The binding site on this DsrE family protein from Comamonadaceae poses a problem of mixed chemistry. Acidic and basic side chains share the surface with exposed loop backbone and small nonpolar patches, so a nanobody has to replace the water around polar groups with suitable partners while also finding somewhere to pack. All structures and outcomes here are computed predictions, and none comes from an experiment.

Target sequence: MRRVFLAWLFVATSAWAGADAPSKFDGAALGAQRAVYQFNYQTPEDLVQGLGYINNHLKALKEFGDSANSHLVVVAHGNELHMLSRLNHAAYPDIYDELKSLSDQGVQFRVCRNAANFRGYKTEDFYDVVTVVPAAMTELAKWQGKGYAYVSGNVIQRTKRAALGPSPAQSKN

Starting nanobody: QVQLVESGGALVQPGGSLRLSCAASGFTVSTNNMRWYRQAPGKEREWVAGMLGYSGFTSYEDSVKGRFTISRDDARNTVYLQMNSLKPEDTAVYYCNVKDDDNYWGQGTQVTVSS

Residues are numbered sequentially along each chain, without an antibody numbering scheme. At the start, the binder's CDR1 and CDR2 face target K100, S103, D104 and D128. CDR3 reaches target H71, Q108 and K146, while framework side chains gather around target A68.

## Round 1: one edit in each CDR

With N33→H/L52→I/D100→G, the design ranks higher than the start, and the edits carry forward. Binder N33 only grazes target S103, whereas histidine packs against and hydrogen bonds to both S103 and D104. Isoleucine keeps leucine's contacts with target D128 and V129 and adds K100. Glycine preserves the backbone hydrogen bond to target Q108, which needs no side chain. Fuller contact along the target helix may explain the gain, though no edit is tested alone.

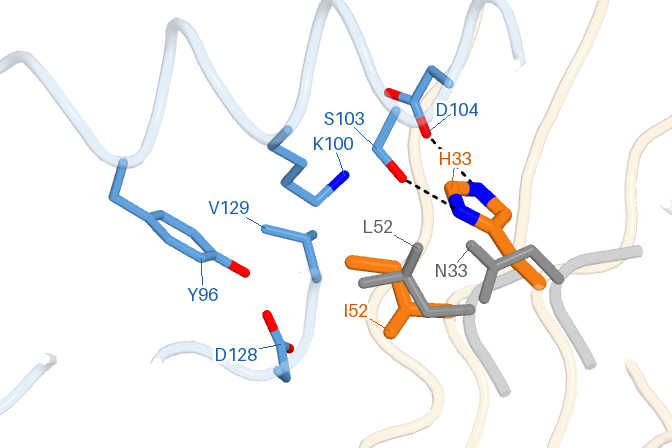
Binder L52→I and N33→H near target K100, S103, D104 and D128, with old side chains gray, new ones orange and target residues blue. Only one of the repeated predictions is pictured each time, with dashes for its possible hydrogen bonds; the text follows the consensus of the predictions, so the two can differ.

## Round 2: positions 35 and 103

R35→Y/N103→L ranks higher and becomes the best design so far. Arginine hydrogen bonds to the backbone of target S103 and D104; tyrosine keeps the S103 bond and lies against D104 and G106. Leucine trades asparagine's bond to the target A68 backbone for packing against N69 and H71. Elsewhere, binder D102 gains a hydrogen bond to target Y148, while binder H33 loses its bonds to target S103 and D104. Even on a polar surface, added packing can apparently repay lost hydrogen bonds.

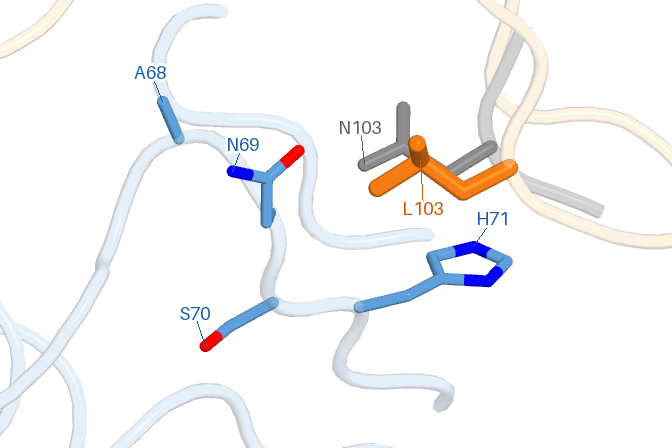
Binder N103→L beside target A68, N69, S70 and H71.

## Round 3: two aromatics and a lysine

The combination Y54→N/F57→V/K99→R ranks higher and is kept. Arginine retains lysine's contacts, adds packing against target Q108 and hydrogen bonds to the backbone of A68 and S70. Its broad guanidinium group is well suited to backbone carbonyls. Valine gives up phenylalanine's packing against target Y96 and K100, so that ring seems dispensable. Neither residue at binder position 54 holds a steady contact here.

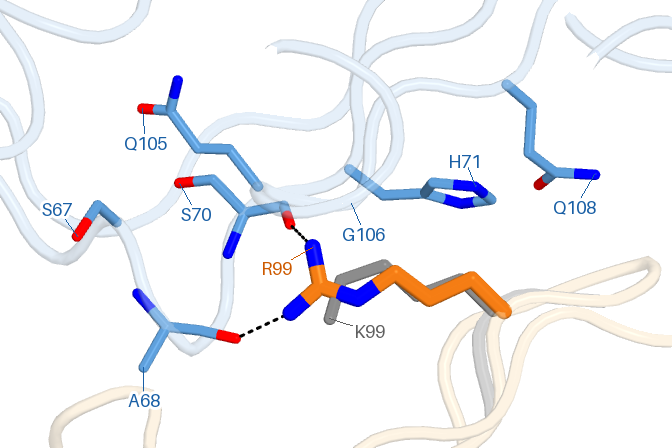
Binder K99→R among target A68, S70, H71, G106 and Q108.

## Round 4: along CDR3

R99→K/G100→D/L103→T ranks lower, so the round 3 design stays. Lysine makes the same hydrogen bonds as arginine here but lacks its packing against target Q108. Aspartate at binder position 100 loses the backbone bond to that glutamine, and threonine only brushes target N69 and H71. Binder D101 also loses its backbone bond to target K146. Together these changes suggest a more loosely seated CDR3.

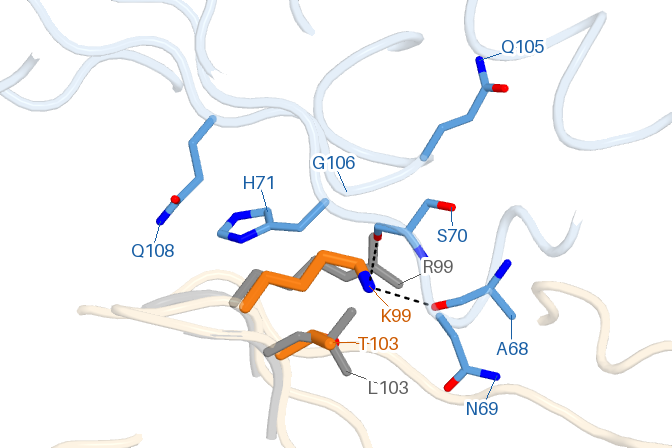
Binder R99→K and L103→T with target N69, H71 and Q108.

## Round 5: larger side chains in CDR2

After I52→Y/G53→K/T58→Q, the design ranks lower and is set aside. Tyrosine keeps isoleucine's packing and adds hydrogen bonds to target D104 and the K100 backbone. Lysine bonds to the backbone of target D128 and V130, while binder position 58 remains marginal. However, binder H33 loses a backbone bond it has by now formed with target V129, binder S55 stops packing against target D128, and binder S59 loses its bond to target K100. New contacts may not pay for disturbing their neighbours.

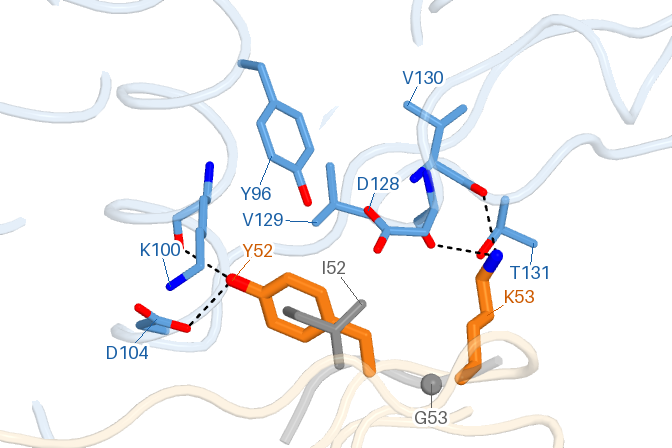
Binder I52→Y and G53→K near target K100, D104, D128 and V130.

## Round 6: charges and a ring in CDR2

I52→R/V57→W/S59→E ranks far lower than the best design so far. Arginine forms salt bridges with target D104 and D128, and tryptophan, despite its size, scarcely meets the target. Binder S59 hydrogen bonds to both target K100 and D104, as a hydroxyl can donate and accept. Glutamate pairs with the lysine but brings negative charge next to the aspartate. That repulsion, with the cost of stripping water from new charges, plausibly outweighs the salt bridges.

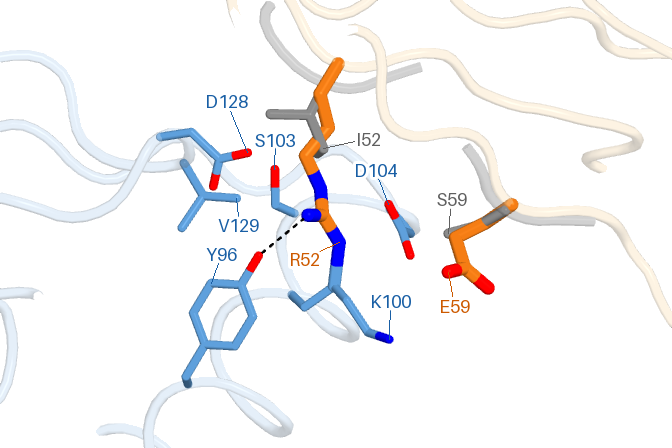
Binder I52→R and S59→E with target Y96, K100, D104 and D128.

## Round 7: positions 33, 35 and 52

H33→N/Y35→R/I52→M, which restores the starting CDR1, ranks far lower. Asparagine has no steady contact where histidine touches target V129. Arginine regains its bond to the target D104 backbone but lacks tyrosine's packing. Since methionine keeps isoleucine's partners and adds target K100, the contacts point more toward CDR1 as the cause.

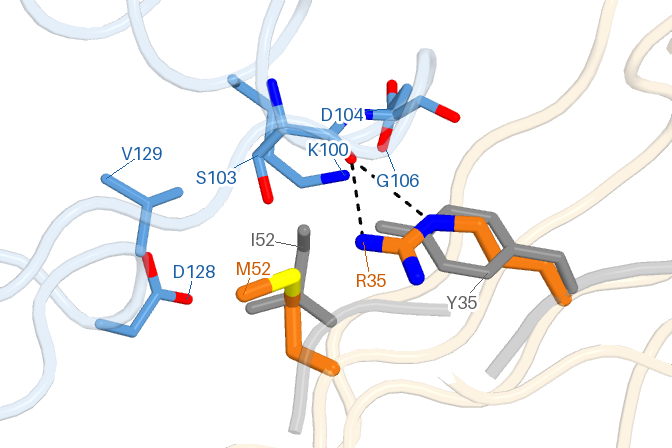
Binder I52→M and Y35→R near target S103, D104, D128 and V129.

## Round 8: positions 55 and 103

The pair S55→T/L103→A ranks far lower. Threonine engages target D128 just as serine does. Alanine, however, is too short to reproduce leucine's packing against target N69 and H71, which is a likely cost. Binder H33 also loses its hold on target V129.

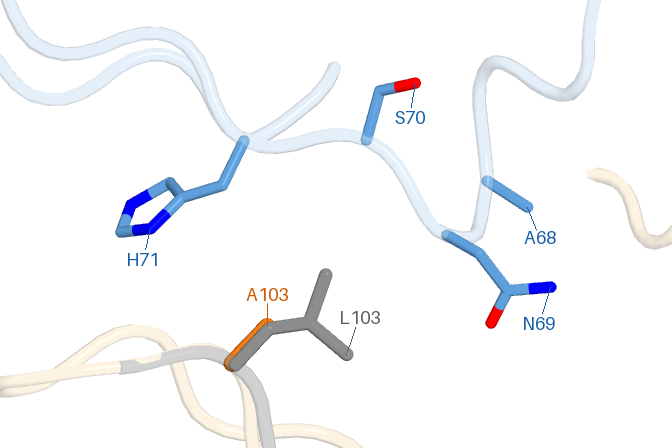
Binder L103→A beside target N69 and H71.

## Round 9: positions 102 and 103

With D102→W/L103→T, the design ranks lower. Binder D102 makes a salt bridge with target R34 and a hydrogen bond to Y148, and tryptophan replaces both with packing alone. Threonine rests against target H71 but no longer N69. Either the lost charge pairing or the reduced coverage could be responsible.

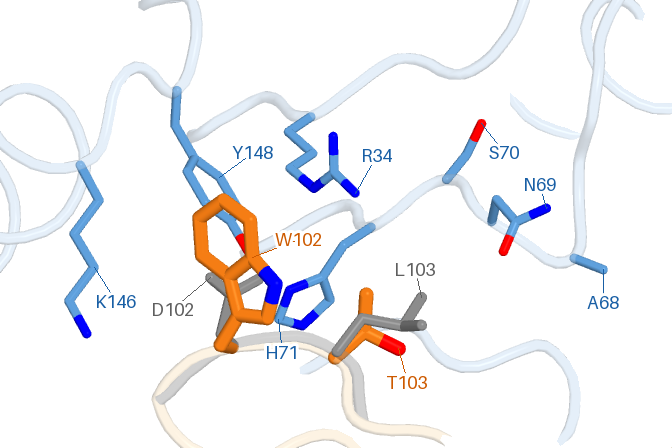
Binder D102→W and L103→T with target R34, N69, H71 and Y148.

## Round 10: the CDR3 aspartates

D101→H/D102→Y ranks far lower. Histidine finds a hydrogen bond to target K142 and tyrosine one to target R34, but the salt bridges to K146 and R34 both disappear. This basic patch appears to favor negative charge over neutral hydrogen bonding partners.

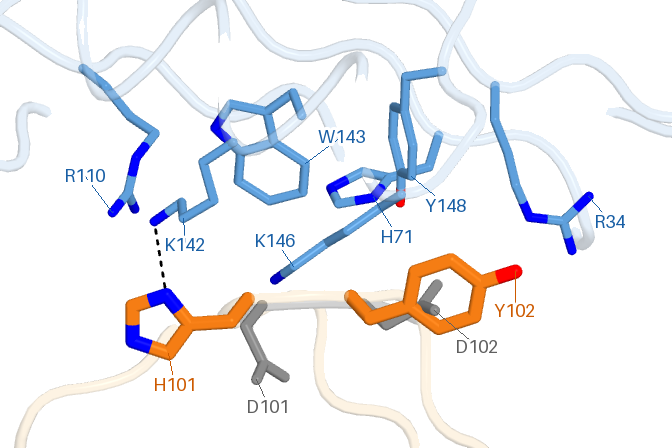
Binder D101→H and D102→Y facing target R34, K142, K146 and Y148.

## Round 11: glutamate and tyrosine

The design carrying T58→E/L103→Y ranks far lower. Tyrosine packs against target H71 but misses N69, so extra bulk does not reproduce leucine's fit. Glutamate loses threonine's faint contact with target K100. Binder R99 also loses its backbone bond to target Q108, and binder H33 its contacts with target V129, suggesting a wider shift.

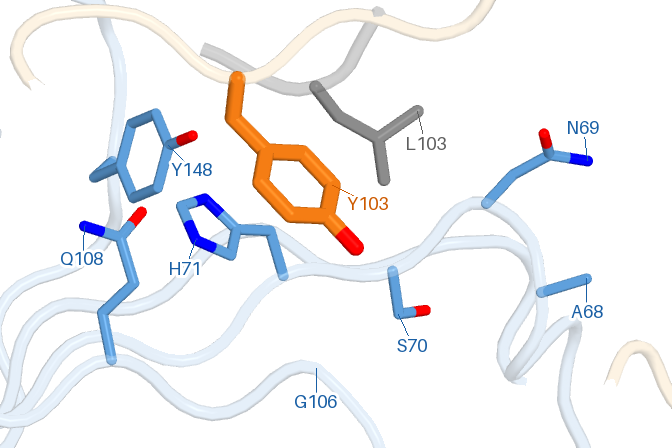
Binder L103→Y near target N69, H71 and Q108.

## Round 12: serine and proline

T58→S/L103→P ranks far lower too. Serine, like threonine, hardly reaches target K100. Proline keeps contact with target H71 but loses N69, and its ring restricts the backbone, which may reshape CDR3. Binder D101 loses its backbone bond to target K146, binder H33 leaves target V129, and binder E44 comes near the like charge of target D66.

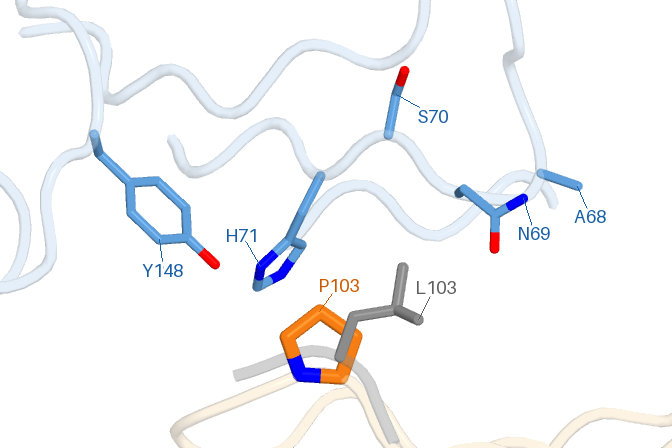
Binder L103→P beside target N69, H71 and Y148.

## Round 13: positions 35 and 100

Y35→F/G100→D ranks about level with the best design so far and is not adopted. Phenylalanine loses the hydrogen bond to the target S103 backbone but still packs against D104, suggesting that the ring matters more than the hydroxyl. Aspartate keeps the backbone bond to target Q108 this time. Hydrogen bonds from binder H33, R99 and D101 also lapse without evident cost, so a lost contact is not always a penalty.

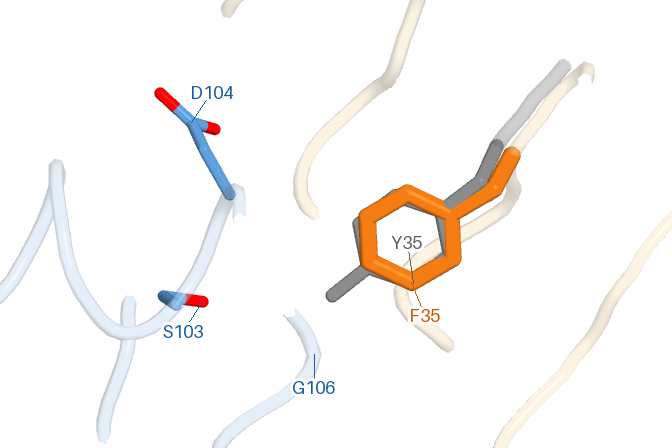
Binder Y35→F with target S103, D104 and G106.

## Round 14: positions 33 and 58

H33→K/T58→Q ranks higher and replaces the round 3 design. Where histidine touches target V129, lysine instead hydrogen bonds to target S103 and forms a salt bridge with D104. Binder Y35 also regains packing against target G106. Glutamine is as peripheral as threonine, so the flexible, positively charged lysine is the likelier contributor, although the edits are not separated.

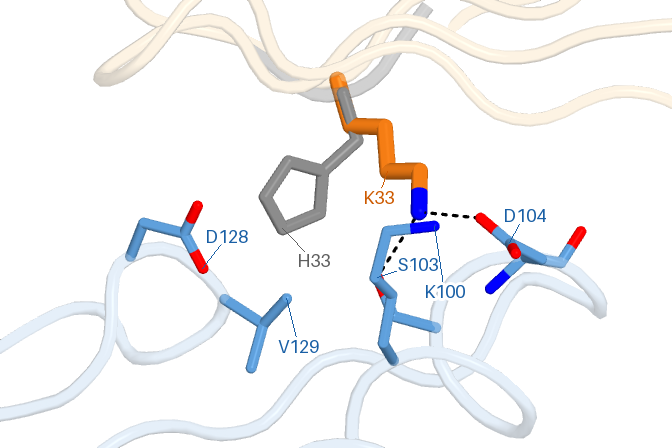
Binder H33→K among target S103, D104 and V129.

## Round 15: positions 55 and 58

With S55→G/Q58→E, the design ranks far lower and is dropped. Glycine removes serine's hydrogen bond and packing with target D128, and glutamate, like glutamine, only skims target K100. Binder I52 slips off target D128, while binder K33 abandons target S103 and D104 for the V129 backbone. The serine may help hold this region in place, though the added negative charge could also contribute.

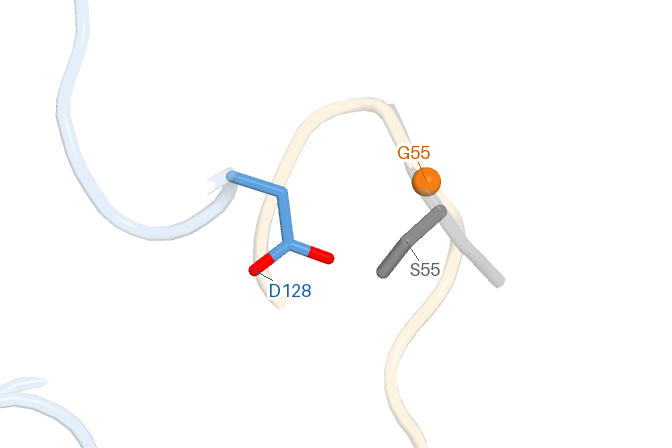
Binder S55→G next to target D128.

## What the predictions favor

The best design overall comes from round 14 and ranks far higher than the start, with a confidently predicted interface. It carries N33→K/R35→Y/L52→I/Y54→N/F57→V/T58→Q/K99→R/D100→G/N103→L.

Final nanobody: QVQLVESGGALVQPGGSLRLSCAASGFTVSTNKMYWYRQAPGKEREWVAGMIGNSGVQSYEDSVKGRFTISRDDARNTVYLQMNSLKPEDTAVYYCNVRGDDLYWGQGTQVTVSS

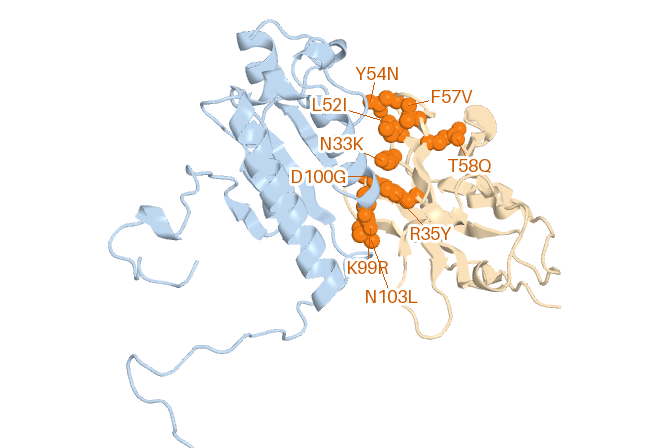
The final complex, with the target pale blue, the binder pale orange and side chains that differ from the start as orange spheres.

The predictions favor charges matched locally: binder K33 against target D104, and binder D101 and D102 against target K146 and R34. Small hydroxyl side chains suit binder positions 55 and 59, the first meeting target D128 and the second spanning K100 and D104. Binder R99 links the target A68 backbone to H71 and Q108, while framework Y37, R45 and W105 surround target A68.

For packing, they favor an aromatic ring at binder position 35, isoleucine at 52 and leucine at 103. Every variant replacing that leucine loses packing against target N69 and ranks lower, although each carries other edits too. The predictions argue against neutralizing binder D101 and D102, placing an acid beside target D104, or crowding CDR2 with large side chains, even when these add contacts.